# Design review of an antibody Fv against YodB

The target is the HTH-type transcriptional regulator YodB from Actinomycetes.

Target sequence: MDSIHDDTCPRFEDTLELVGRRWTGSVLQAAGRGARRFGEYRAMIDGISDRLLSQRLKELEAAGLIERTVIPSTPVQIRYQLAPDGRALVDALVPLAQWSMRRSST

Starting Fv, numbered sequentially along each chain: VH: QVQLVQSGAEVKKPGASVKVSCKASGYNITDYSLNWMRQAPGQGLEWMGWINYSVNMDTYADKFQGRVTFTLDTSISTAYMELSRLRSDDTAVYYCARDDVLYDDLIIAKWGQGTLVTVSS VL: DVVMTQSPLSLPVTLGQPASISCRSSQSLLDKYGYYNIHWYLQKPGQSPQLLIYLASKLNWGVPDRFSGSGSGTDFTLKISRVEAEDVGVYYCMQDLTTPETFGQGTKLEIK

All structures and binding outcomes here are a model's in silico predictions, not measurements.

## The loops around target R21 and R22

Round 1 makes the replacement VH D104S in CDR-H3, which is predicted to weaken binding. The aspartate rests against target R21, and its backbone hydrogen-bonds to target R56. The serine cannot be placed reliably, so its contacts offer no explanation. The starting design remains the incumbent.

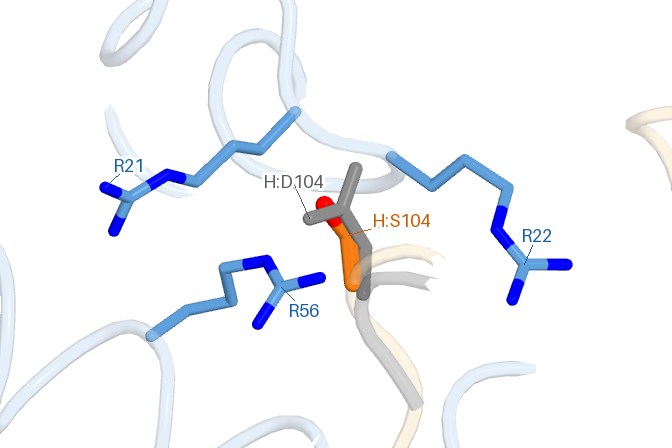
VH D104S beside target R21, R22 and R56, with the old side chain gray, the new one orange and target residues blue. Only one of the repeated predictions is pictured each time, with dashes for its possible hydrogen bonds; the text follows the consensus of the predictions, so the two can differ.

In round 2, VL Y35N in CDR-L1 leaves computed binding about the same. The tyrosine lies against target R22, whereas asparagine only grazes it, and the salt bridge from VL D31 to that arginine disappears. The contacts do not explain why these losses cost so little. Tyrosine stays.

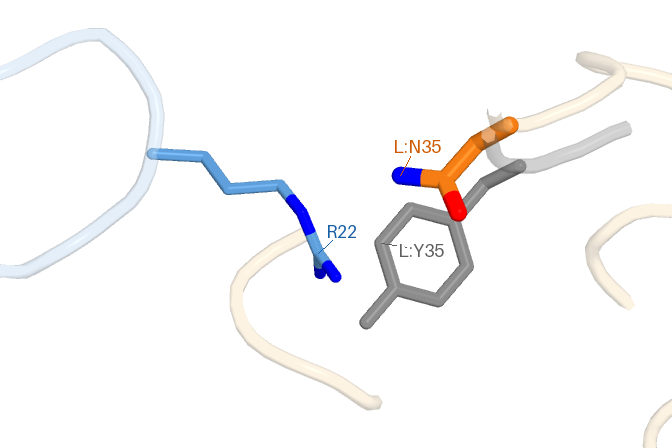
VL Y35N with target R22.

## CDR-H2 and CDR-H3 along the target helix from R51 to E61

Round 3 introduces VH S54Y in CDR-H2, and computed binding goes up sharply. Serine touches only target K58. Tyrosine fits against target L57, K58, E61, R68 and Y80, and hydrogen-bonds to E61 and the backbone of L57, while its own backbone bonds to R68 and Y80. The ring probably fills space between helix and strands, with its hydroxyl anchoring the tip.

Elsewhere, VH V55 gains contact with target F38, and VH D104 gains a salt bridge and a hydrogen bond with target R22. The backbones of VH V55, Y103 and L106 lose hydrogen bonds to the target. This design becomes the incumbent.

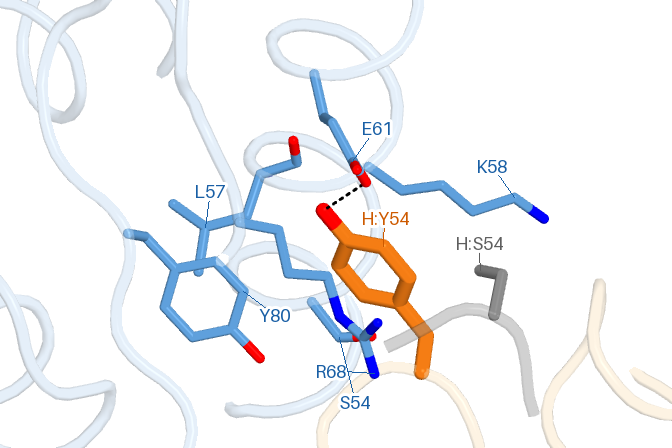
VH S54Y among target S54, L57, K58, E61, R68 and Y80.

Round 4, VH L106V in CDR-H3, is predicted to improve binding. Both side chains sit against target R51 and Q55, but with valine present, VH V101 also reaches Q55. The shorter side chain may let the loop settle closer to the helix. VH V106 joins VH Y54 in the incumbent.

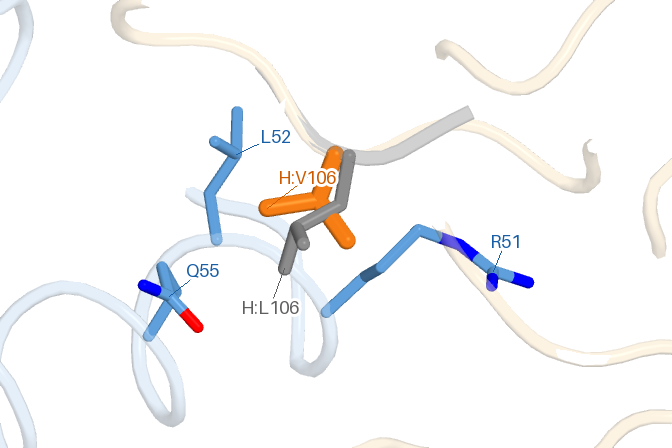
VH L106V with target R51, L52 and Q55.

Round 5 tries VH V55Y in CDR-H2, which is expected to hurt badly. Valine contacts target F38 and S54. Tyrosine instead lies against target K58, R68 and Y80, hydrogen-bonding to E61 and the K58 backbone. Meanwhile VH Y54 loses its hydrogen bond to target L57 and its packing with L57 and K58. The adjacent rings appear to compete for one site, and valine is retained.

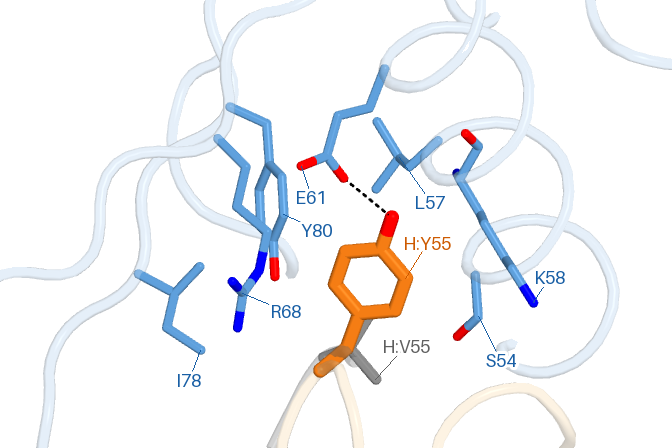
VH V55Y among target S54, L57, K58, E61, R68, I78 and Y80.

In round 6, VH Y54H underperforms the incumbent in silico. Histidine keeps the hydrogen bonds to target E61, R68 and Y80, but gives up L57 entirely and no longer nestles against E61 or Y80. VH N52 also loses its hydrogen bond to target S54, although VH W50 gains contact there. The smaller ring seems to fill the site less fully, and tyrosine stays.

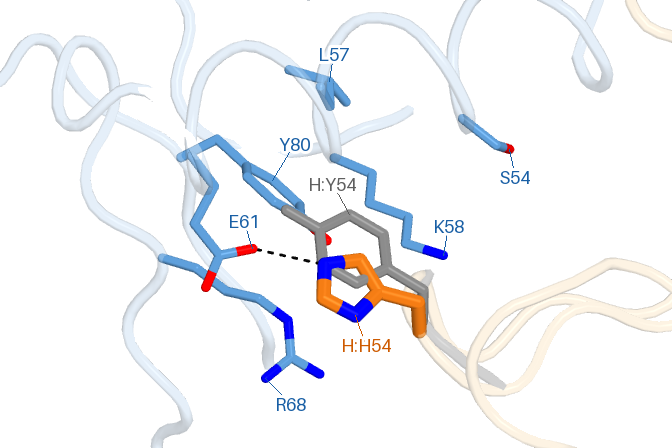
VH Y54H among target S54, L57, K58, E61, R68 and Y80.

## Target F38 and the CDR-H3 contacts

Round 7 brings VH M57L to CDR-H2, with no appreciable change in predicted binding. Leucine preserves methionine's contact with target F38 and adds one with target D50. Either nonpolar side chain apparently suits the aromatic ring, and the incumbent keeps methionine.

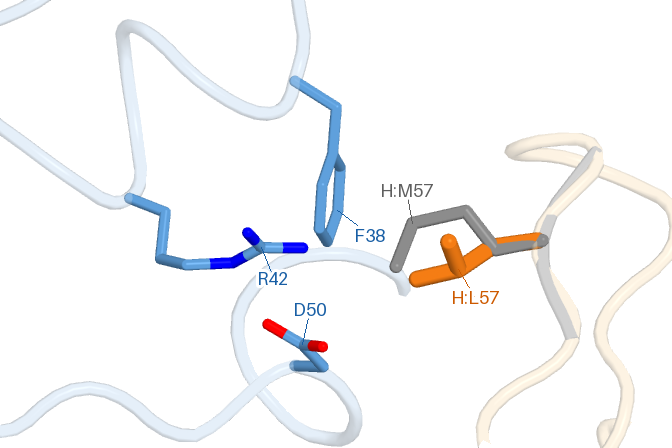
VH M57L with target F38, R42 and D50.

With VH V106E in round 8, computed binding goes down steeply. Glutamate still meets target R51 and Q55 and adds a hydrogen bond from its backbone to Q55, while VH D105 picks up target L52. However, VH V101 loses target Q55. No salt bridge forms between the glutamate and R51, so partly burying an unpaired charge may add to the cost. The replacement is dropped.

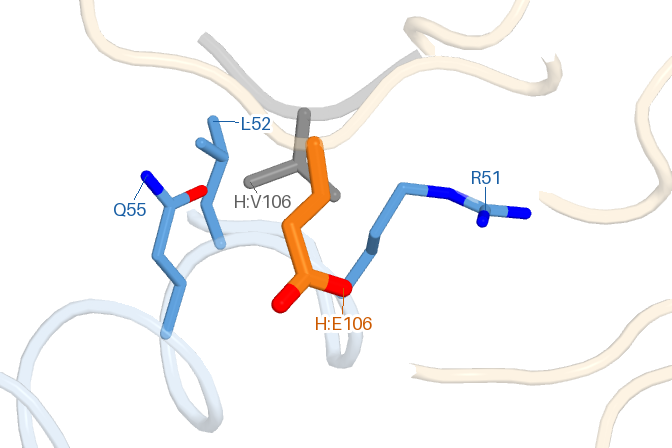
VH V106E with target R51, L52 and Q55.

Round 9, VH D105V, performs on a par with the incumbent in silico. The aspartate's salt bridge to target R22 is lost, and valine only brushes target R22 and R56. New contacts may compensate: VH Y103 meets target E17 and R21, and the VH D104 backbone bonds to target R22. Aspartate is kept.

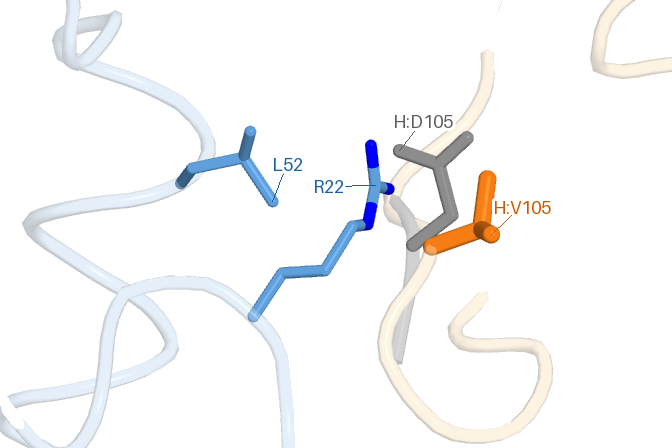
VH D105V with target R22 and L52.

Round 10 tests VH V106Y, which is predicted to impair binding. Tyrosine maintains valine's contacts with target R51 and Q55 and adds a hydrogen bond to Q55, yet VH V101 again loses that glutamine. Leucine, glutamate and tyrosine all lack this neighboring contact, suggesting that larger side chains hold part of the loop away. Valine remains.

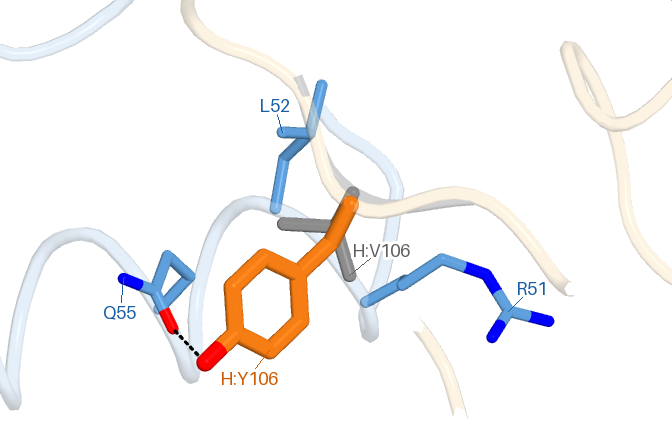
VH V106Y with target R51, L52 and Q55.

## CDR-H1 opposite target K58 and R51

In round 11, VH D31W is expected to make little difference. Aspartate holds target K58 through a salt bridge and a backbone hydrogen bond, and tryptophan preserves only the latter. The charge pair appears to contribute little, perhaps because water competes for it. The incumbent stands.

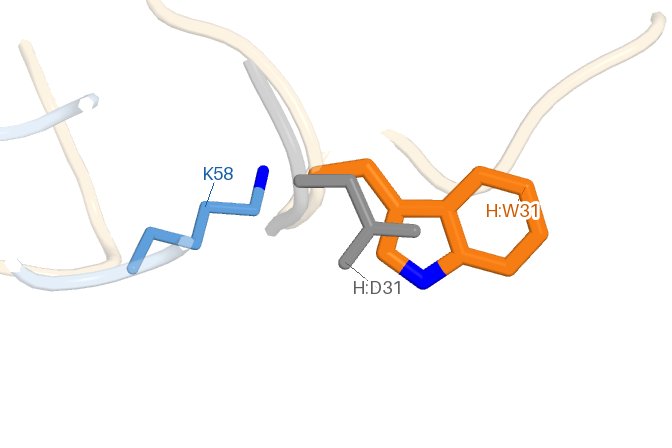
VH D31W with target K58.

Computed binding also holds level in round 12, with VH N35E. A hydrogen bond to target R51 becomes a salt bridge, and VL E101 gains packing against the same arginine. Since VH D99 and VL E101 already pair with it, another acid may have little to add. Asparagine stays.

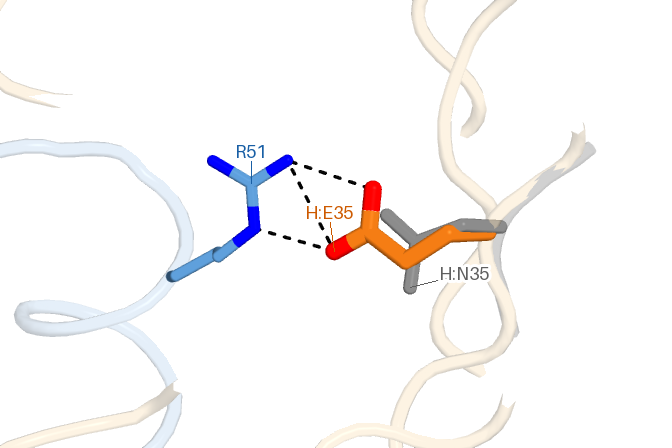
VH N35E with target R51.

## The VH loops near target D50, I78 and K58

Round 13 makes the replacement VH M57D, which is predicted to weaken binding. Methionine's contact with target F38 vanishes, and the new carboxylate sits near the negatively charged target D50. VH Y54 also loses packing with target E61. Given that leucine is tolerated here, charge repulsion and lost nonpolar contact are the likely causes. Methionine is retained.

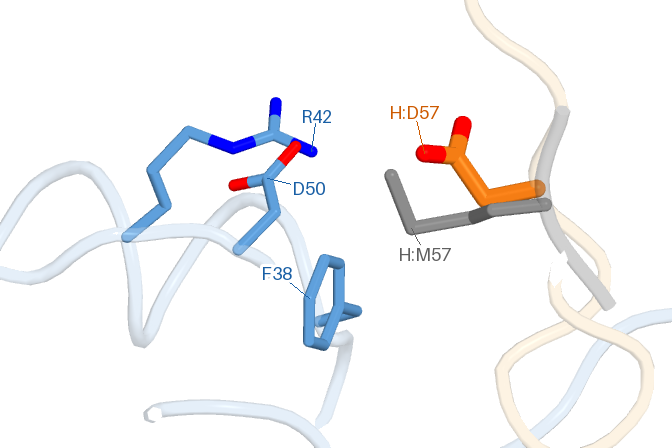
VH M57D with target F38, R42 and D50.

Round 14, VH N56I in CDR-H2, roughly matches the incumbent in silico. Asparagine only skims target V76 and I78, while isoleucine settles against I78. This nonpolar contact may be too peripheral to matter, and the replacement is not carried forward.

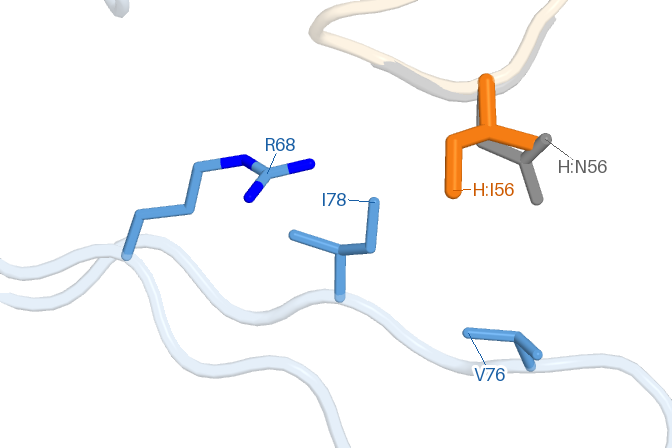
VH N56I with target R68, V76 and I78.

In round 15, VH D31N leaves predicted binding essentially unchanged. Like tryptophan, asparagine loses the salt bridge to target K58 but keeps the backbone hydrogen bond, again suggesting that the side chain matters little. Aspartate remains.

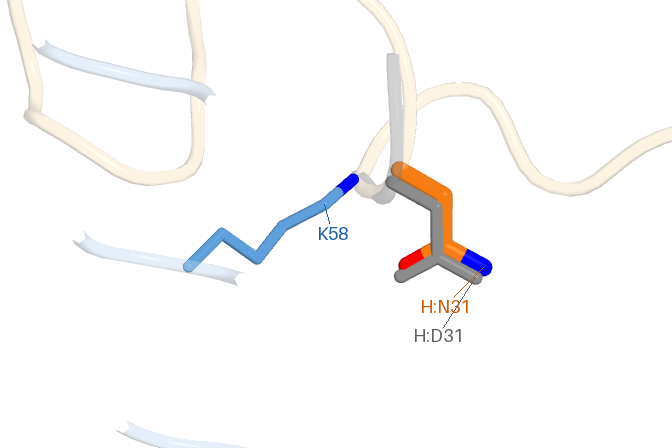
VH D31N with target K58.

## The whole interface

The best design carries VH S54Y and VH L106V, and it far outperforms the starting Fv in silico.

Final sequence: VH: QVQLVQSGAEVKKPGASVKVSCKASGYNITDYSLNWMRQAPGQGLEWMGWINYYVNMDTYADKFQGRVTFTLDTSISTAYMELSRLRSDDTAVYYCARDDVLYDDVIIAKWGQGTLVTVSS VL: DVVMTQSPLSLPVTLGQPASISCRSSQSLLDKYGYYNIHWYLQKPGQSPQLLIYLASKLNWGVPDRFSGSGSGTDFTLKISRVEAEDVGVYYCMQDLTTPETFGQGTKLEIK

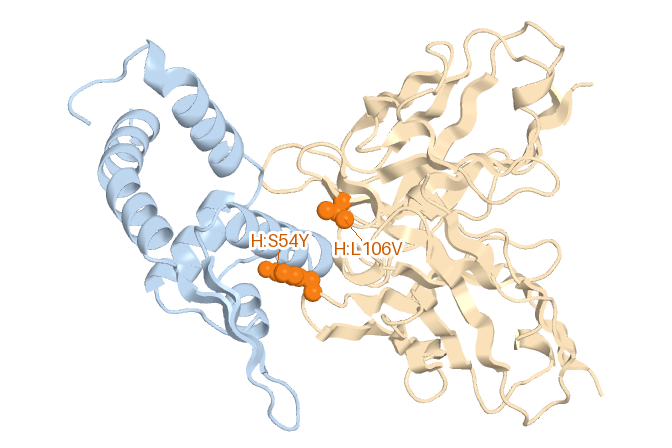
The final complex, with the target pale blue, the Fv pale orange and the changed side chains, VH Y54 and V106, as orange spheres.

The predictions favor tyrosine at VH 54, where it spans target L57, K58, E61, R68 and Y80 more fully than serine or histidine. They favor compact valines at VH 55 and VH 106, apparently because these leave room for neighboring residues, and a nonpolar methionine or leucine at VH 57 against target F38.

Around these positions, the modelled interface pairs target R51 with VH D99 and VL E101, and target R22 with VH D104, VH D105 and VL D31, while VL Y33 covers target R22 and W23. Aspartate is preferred to serine at VH 104, but not every salt bridge appears necessary. VH 31, 35, 56 and 105 and VL 35 accept the replacements tried without predicted benefit.

The predictions disfavor a competing tyrosine at VH 55, a larger or acidic side chain at VH 106, and a negative charge at VH 57 beside target D50. On this surface, a new hydrogen bond is not expected to make up for displacing a well-seated neighbor.